An arginine on one helix of bacterial cytidine deaminase stands out at this binding site, holding a positive charge between a hydrophobic patch and an exposed strand. A 63-residue minibinder lays its first strand along that strand and its helix over the patch.

Target sequence: MSGRPDWDTYFIQLAEAVKQRSPDFTKVGAVMVSQKDHRIIACGYNGLPQGISDDIDWNDRDLVHSMVIHAEANCILYANSKFENTTMYISKSPCTKCIKLIAAAQIRKIVYKEPYKDIELVKRLCDIFKIELVQFCN

Starting binder: DDEHIITLGDPDNKGVQHVYRLILHREDGEATSELIDLDDPSEEISEDVRQLAEKFYDVFKNL

Structure prediction before any mutation:
Amino acid sequence: MSGRPDWDTYFIQLAEAVKQRSPDFTKVGAVMVSQKDHRIIACGYNGLPQGISDDIDWNDRDLVHSMVIHAEANCILYANSKFENTTMYISKSPCTKCIKLIAAAQIRKIVYKEPYKDIELVKRLCDIFKIELVQFCN
Amino acid sequence: DDEHIITLGDPDNKGVQHVYRLILHREDGEATSELIDLDDPSEEISEDVRQLAEKFYDVFKNL
């Protein structure tokens, strides 16, 4: 091995590690990173709200989907108040509902590894909201 | 001096979602870390949370 991974590789690998903590069958992890100095601001996976026990019926999919907060939303909620010049690295492309939250948080760049459902609408929303959407390719 | 603060959520030892703060500090080239359970600062932090925090510390150490 001749050197360090580049930043995008590094942060996507961290998002992949974060997703492993998700109790959901569809595991997603996300990491918010400052473009200014590459500091990590927050991370999150799709999981239960703060204060809720994970001792629930994970096979009750309607209940789980009603309770689980998406990785990107958890990142935004956990972050300290510096969104300026921030990139969100995420293991799967965000859903359209999360794109709205990302836009409201004033995050202007998303790097995702795997495309997910509604990707064409997500691309259009990112264009409208002036969010740079980049797929990570190995 | 250099200080970075990372916020993350994960279950405690009872399976209850807590928010943690990982404080990373560098002074004179020496990196240190502190991990705090914001929901219960006195509670022993689980190995799962420590391992997750360690991944973030390793990134910071190499900056």
């Amino acid at each position: 091995m001749s050197g360090r991974p580049d930043w995008d590789t590094y942060f996507i690998q961290l998002a992949e590690a974060v997703k492993q903590r998700s109790p959901d069958f569809t595991k997603v992890g996300a990491v918010m990173v400052s473009q200014k100095d590459h500091r990590i601001i927050a991370c999150g996976y799709n999981g239960l709200p703060q204060g809720i026990s994970d001792d629930i019926d994970w096979n009750d999919r309607d209940l789980v989907h009603s309770m689980v907060i998406h990785a990107e939303a958890n990142c935004i909620l956990y972050a300290n108040s510096k969104f300026e010049n921030t990139t969100m690295y995420i293991s799967k492309s965000p859903c359209t509902k999360c794109i709205k939250l990302i836009a409201a948080a004033q995050i202007r760049k998303i790097v995702y590894k795997e495309p997910y459902k509604d990707i064409e609408l997500v691309k259009r929303l990112c264009d409208i909201f002036k969010i740079e959407l980049v797929q990570f390719c190995n | 001096d250099d200080e970075h603060i990372i916020t993350l959520g994960d279950p405690d030892n009872k399976g209850v979602q807590h928010v943690y703060r990982l404080i990373l500090h560098r002074e004179d080239g020496e990196a240190t870390s502190e991990l705090i359970d914001l929901d219960d600062p006195s509670e022993e932090i689980s190995e799962d949370v420590r391992q997750l925090a360690e991944k973030f510390y390793d990134v910071f150490k190499n900056l």

The structures here are computed rather than measured, so every effect on binding is a prediction.

## Design 1: I5L+I6F

In the binder's first strand, Ile5 only grazes target Ile40 and Ile41, while Ile6 rests against Ile40. Should we expect I5L+I6F to boost binding?

Result: No, expect a decline. The model finds no convincing placement for the binder. Replacing two strand-favoring, beta-branched residues may unsettle the strand, though neither edit can be blamed alone.

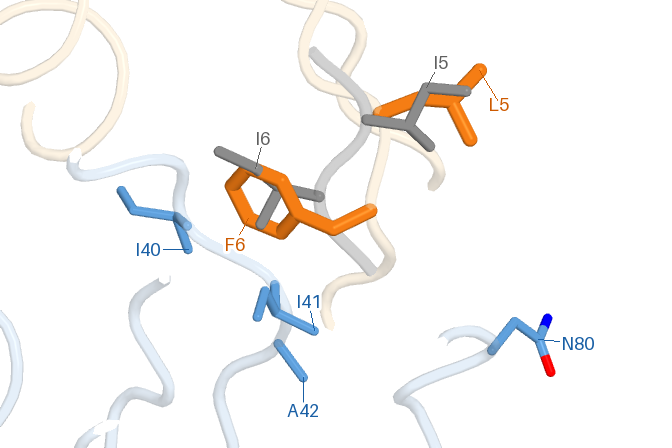
I5L+I6F near target Ile40, Ile41 and Ala42, with old side chains gray, new ones orange and target residues blue. Throughout, dashed lines are the polar contacts of just the one model drawn; the text goes by what most predictions agree on, which may be fewer bonds.

## Design 2: F56M

Phe56, on the binder's helix, nestles among target Val18, Ile40 and Cys43. Does F56M leave predicted binding unchanged?

Result: No, predicted binding goes down, and the binder's position becomes uncertain. Flexible methionine probably fills this hydrophobic patch less well than a rigid ring.

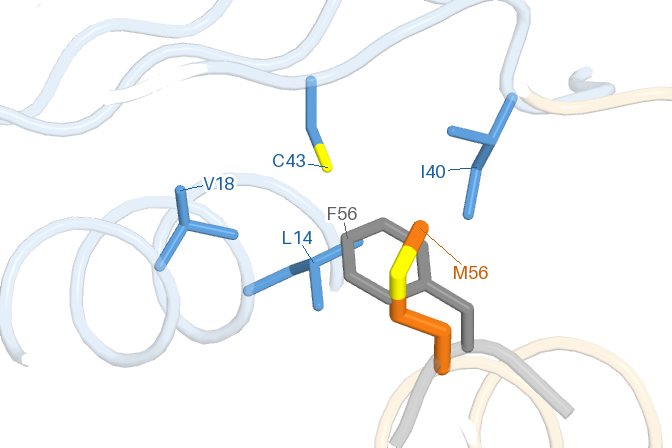
F56M among target Leu14, Val18, Ile40 and Cys43.

## Design 3: Q17D

Gln17, in the binder's second strand, hydrogen-bonds to target Tyr45, lies along Leu48, Pro49 and Gln50, and pairs backbones with Gly51 and Ile52. Would Q17D outcompete the best design so far, still the starting binder?

Result: No, it is predicted to lose badly. No reliable complex emerges. Aspartate is shorter and charged, so it may miss these partners while being costly to strip of water.

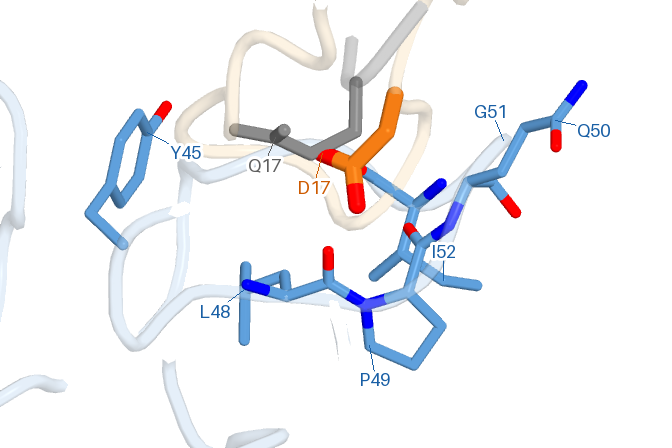
Q17D overlaid on the earlier pose, beside target Tyr45 and Leu48 through Ile52.

## Design 4: D10L

Asp10, in the binder's first strand, forms a salt bridge with target Arg21 and a hydrogen bond with Tyr45. Does D10L hurt or help modeled binding?

Result: It helps greatly in the model, and D10L is carried forward. Leu10 settles against target Cys43, binder Gly9 gains a backbone hydrogen bond to Cys43, and binder Pro11 meets target Arg21 and Tyr45. The second strand gives up hydrogen bonds to target Asp54 and Tyr45 and contact with Ser53. Leucine's particular shape seems to seat the first strand better, outweighing the lost polar contacts.

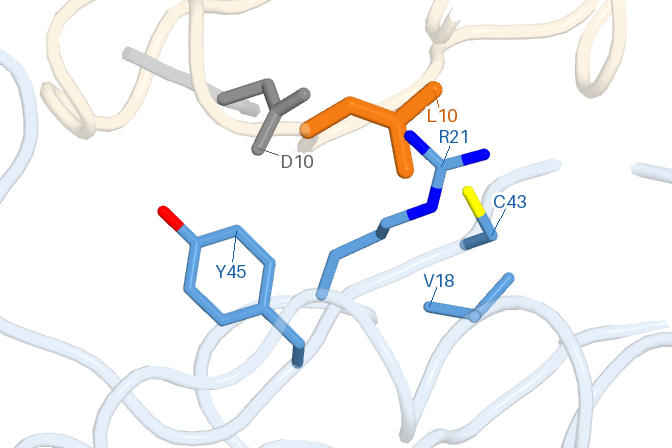
D10L among target Val18, Arg21, Cys43 and Tyr45.

## Design 5: D48E

Asp48, on the binder's helix, holds target Arg21 through packing, a salt bridge and a hydrogen bond involving the backbone. Is D48E predicted to be affinity-enhancing, affinity-reducing or affinity-neutral?

Result: Affinity-reducing, by prediction. Glu48 still touches Arg21 but loses both polar links, and binder Asn62 loses its hydrogen bond to target Arg4. The charge is the same, so the extra methylene probably misplaces the carboxylate.

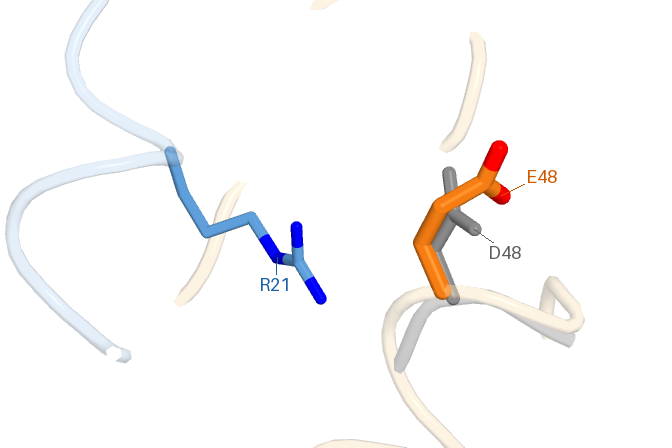
D48E beside target Arg21.

## Design 6: K55N

In the best design so far, Lys55 on the binder's helix leans on target Leu14. What does K55N do to the computed strength of the complex?

Result: It is predicted to weaken it sharply, leaving no well-defined arrangement. Asparagine lacks lysine's long hydrocarbon stem and is a poorer helix former, and either could matter.

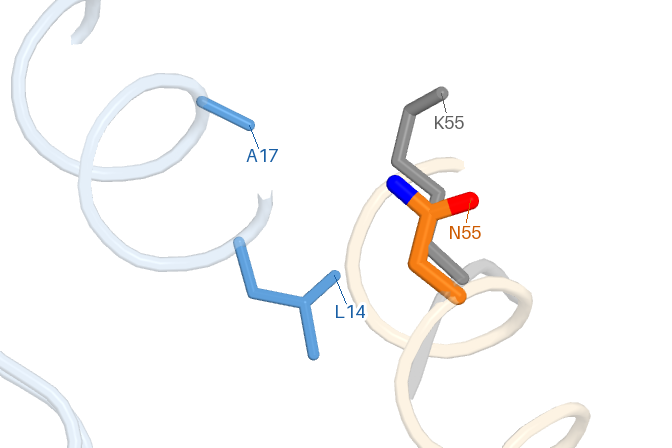
K55N near target Leu14 and Ala17.

## Design 7: I5N+G15I

Binder Ile5 brushes target Ile40 and Ile41, and binder Gly15, in the second strand, hardly reaches target Tyr45 and Asp54. Should we expect I5N+G15I to boost binding?

Result: No, expect a steep decline, with no dependable docking. Such light contacts do not explain it. Either edit might disturb the binder's own fold.

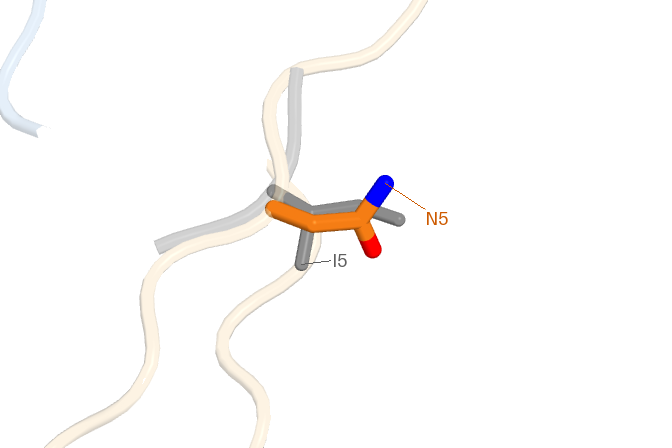
I5N overlaid on the earlier pose, with no target residue close enough to draw.

## Design 8: I6L+L52M

Binder Ile6 touches target Ile40, while Leu52 on the binder's helix covers target Ala17, Val18 and Arg21. Does I6L+L52M leave predicted binding unchanged?

Result: No, predicted binding falls a long way, and the model cannot settle on a complex. Both edits preserve hydrophobicity, which suggests that shape matters at one or both positions.

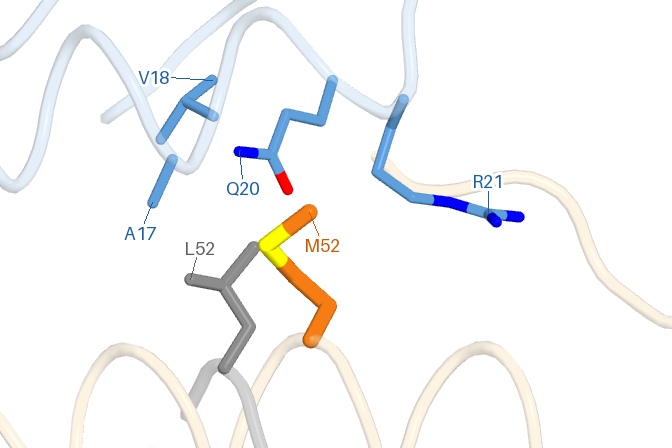
L52M near target Ala17, Val18, Gln20 and Arg21.

## Design 9: D48E+F56Y

Binder Asp48 pairs with target Arg21, and binder Phe56 now sits among target Leu14, Val18, Val31, Ile40 and Cys43. Would D48E+F56Y outcompete the best design so far?

Result: No, it is expected to lose heavily, and its placement is unresolved. The loss is larger than with D48E alone, so tyrosine probably adds a cost, perhaps by pushing a hydroxyl into a nonpolar pocket.

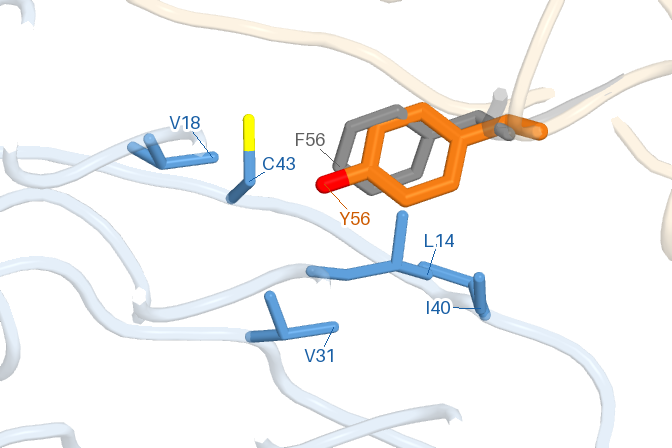
F56Y overlaid on the earlier pose, among target Leu14, Val18, Val31, Ile40 and Cys43.

## Design 10: D2M

Asp2, early in the binder's first strand, makes a salt bridge with target Arg39. Does D2M hurt or help modeled binding?

Result: It hurts severely in the model, which offers no trustworthy complex. Neutral methionine cannot keep the salt bridge, which may be what pins down this end of the strand.

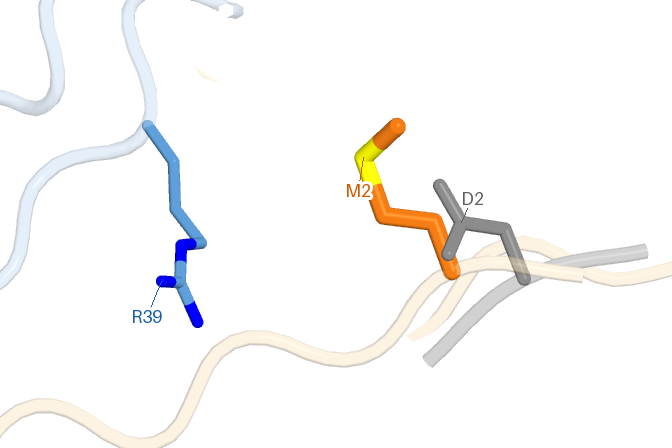
D2M beside target Arg39.

## Design 11: I6V+D48K

Binder Ile6 rests on target Ile40, and binder Asp48 balances the charge of target Arg21. Is I6V+D48K predicted to enhance affinity, reduce it or leave it alone?

Result: It strongly reduces predicted affinity, and no clear binding mode appears. Lysine facing Arg21 plausibly turns attraction into repulsion, although the smaller valine's share cannot be separated.

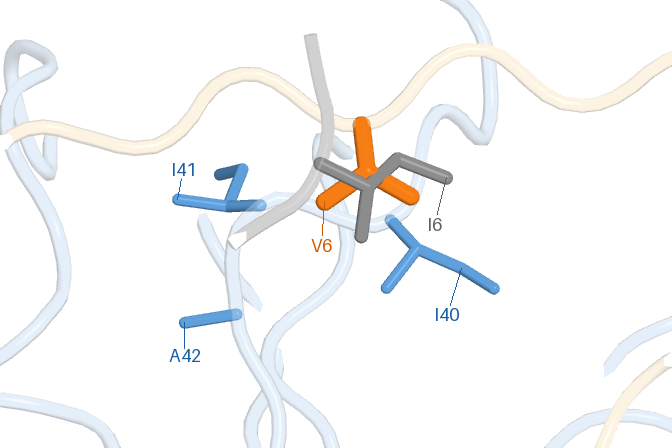
I6V near target Ile40, Ile41 and Ala42.

## Design 12: I6S

Binder Ile6 makes a hydrophobic contact with target Ile40, and serine is small and polar. What does I6S do to the computed strength of the complex?

Result: Nothing notable is predicted, and Ile6 stays. Ser6 hydrogen-bonds to the backbone of Ile40. Binder Val59 picks up target Phe11, while binder Asn62 lets go of target Arg4. The new bond may offset the lost packing. This tolerance cautions against blaming position 6 for the earlier paired losses.

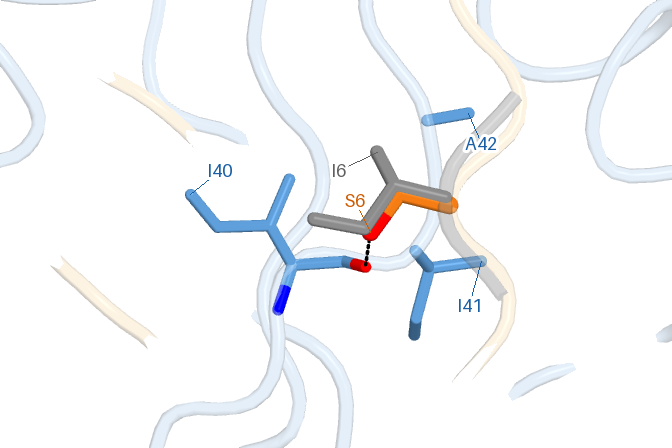
I6S near target Ile40, Ile41 and Ala42.

## Design 13: G9V+N62Q

Binder Gly9 pairs backbones with target Cys43, and Asn62, at the end of the binder's helix, has a backbone hydrogen bond with target Arg4. Should we expect G9V+N62Q to boost binding?

Result: Yes, a boost is predicted, and both edits are carried forward. Val9 keeps the backbone bond and adds packing against target Asn74 and Tyr78. Gln62 trades Arg4 for packing and a hydrogen bond with target Tyr10.

Binder Thr7 and Val59 gain contact with target Ala42 and Trp7, respectively. Binder Gln17 loses target Tyr78 and its backbone bond to Gly51, and binder Val19 leaves target Gln50. Filling the space beside glycine and reaching Tyr10 could both help, but neither edit is tested alone.

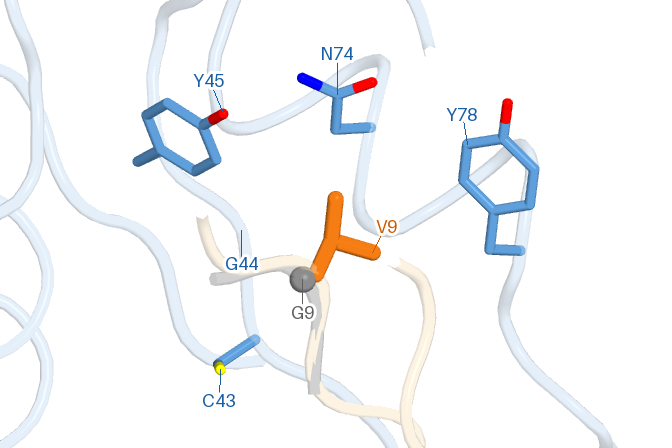
G9V among target Cys43, Gly44, Tyr45, Asn74 and Tyr78.

## Design 14: L8R

Leu8, in the binder's first strand, lies against target Cys43. Would L8R outcompete the best design so far?

Result: No, it is predicted to lose by a wide margin, with no credible placement. Arginine probably forces a long, charged side chain into the hydrophobic middle of the interface.

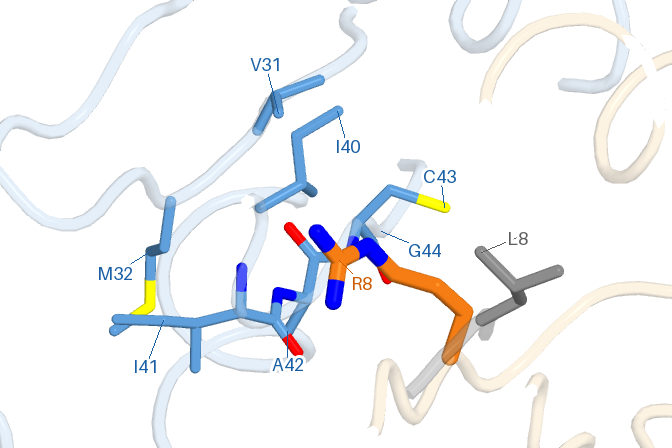
L8R overlaid on the earlier pose, near target Val31, Ile40 and Cys43.

## Design 15: D37N+D39S

Asp37, in the binder's third strand, has no lasting target contact, while Asp39, in a binder loop, hydrogen-bonds to target Gln50. Does D37N+D39S hurt or help modeled binding?

Result: Neither, by prediction, and the edits are not kept. Asn37 still lacks a steady partner, and Ser39 preserves the bond to Gln50, which apparently needs no negative charge.

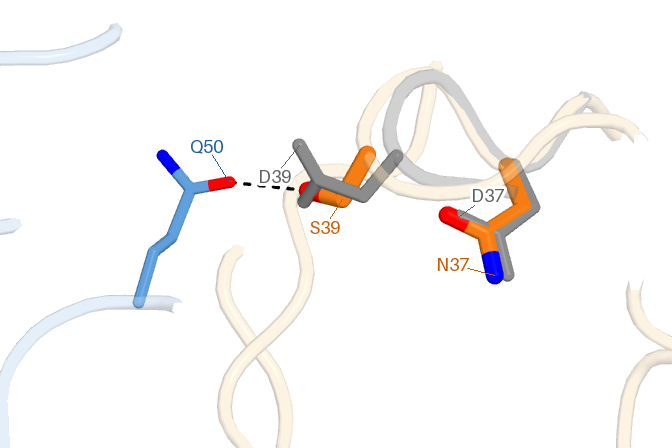
D37N+D39S with target Gln50.

## Design 16: V16I

Val16, in the binder's second strand, touches Gly51 in a target loop. Is V16I predicted to be affinity-enhancing, affinity-reducing or affinity-neutral?

Result: Affinity-neutral in the model, so Val16 stays. Ile16 reaches target Ser53 as well as Gly51, but one more carbon against a polar loop probably buries little useful surface.

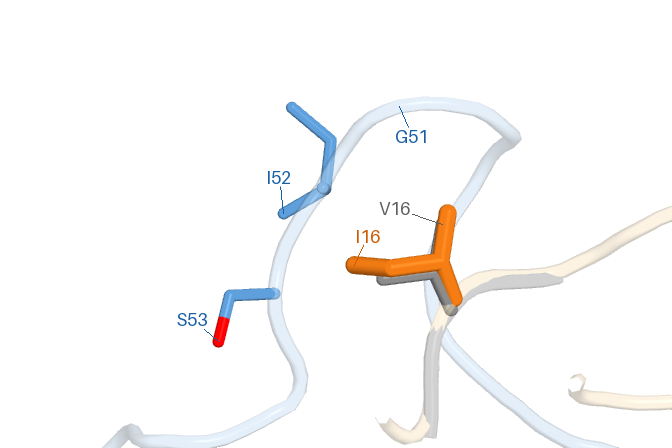
V16I beside target Gly51, Ile52 and Ser53.

## Design 17: L10I

Binder Leu10 presses against target Cys43, and isoleucine offers the same atoms differently arranged. What does L10I do to the computed strength of the complex?

Result: It is predicted to weaken it greatly, and the binder has no definite position. Branching next to the backbone may crowd a space that leucine fits, so hydrophobicity alone seems insufficient here.

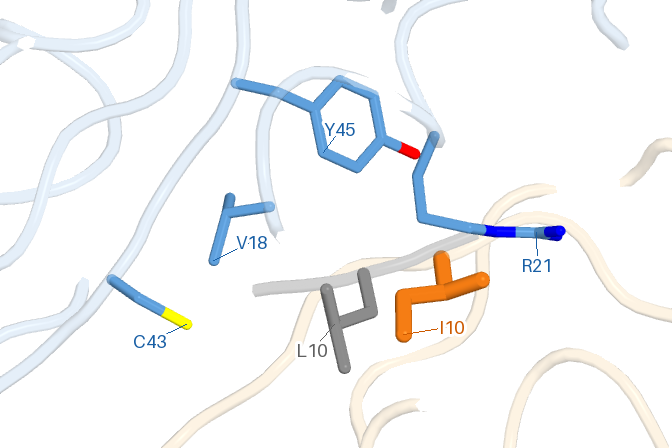
L10I among target Val18, Arg21, Cys43 and Tyr45.

## What does this target want?

The best design overall carries G9V+D10L+N62Q. It is predicted to bind far better than the starting binder, through a confidently modeled interface.

Final binder: DDEHIITLVLPDNKGVQHVYRLILHREDGEATSELIDLDDPSEEISEDVRQLAEKFYDVFKQL

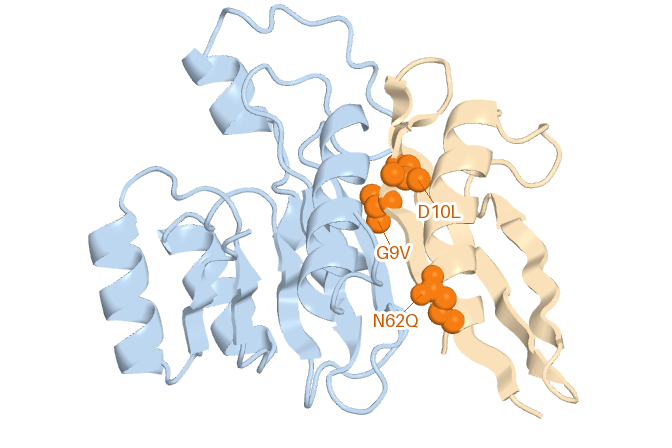
The final complex, with the target pale blue, the binder pale orange and the side chains changed by G9V+D10L+N62Q as orange spheres.

The predictions favor a binder strand that pairs with target Ile41 and Cys43, with a nonpolar Leu8 and specifically leucine at position 10. On the binder's helix they favor Phe56 in the patch around target Val18 and Ile40, with Leu52 and a long Lys55 nearby. Val9 against target Tyr78 and Gln62 against target Tyr10 are favored as a pair.

Around this core, the models prefer polar binder residues of suitable length and charge: Asp2 for target Arg39, Asp48 for target Arg21, and Gln17 along the loop after target Tyr45. They tolerate I6S, V16I and D37N+D39S without gain. They disfavor charge at binder positions 8 and 10, shortening Gln17 or Lys55, replacing either arginine-facing aspartate, and even conservative-looking swaps at Leu10 and Phe56.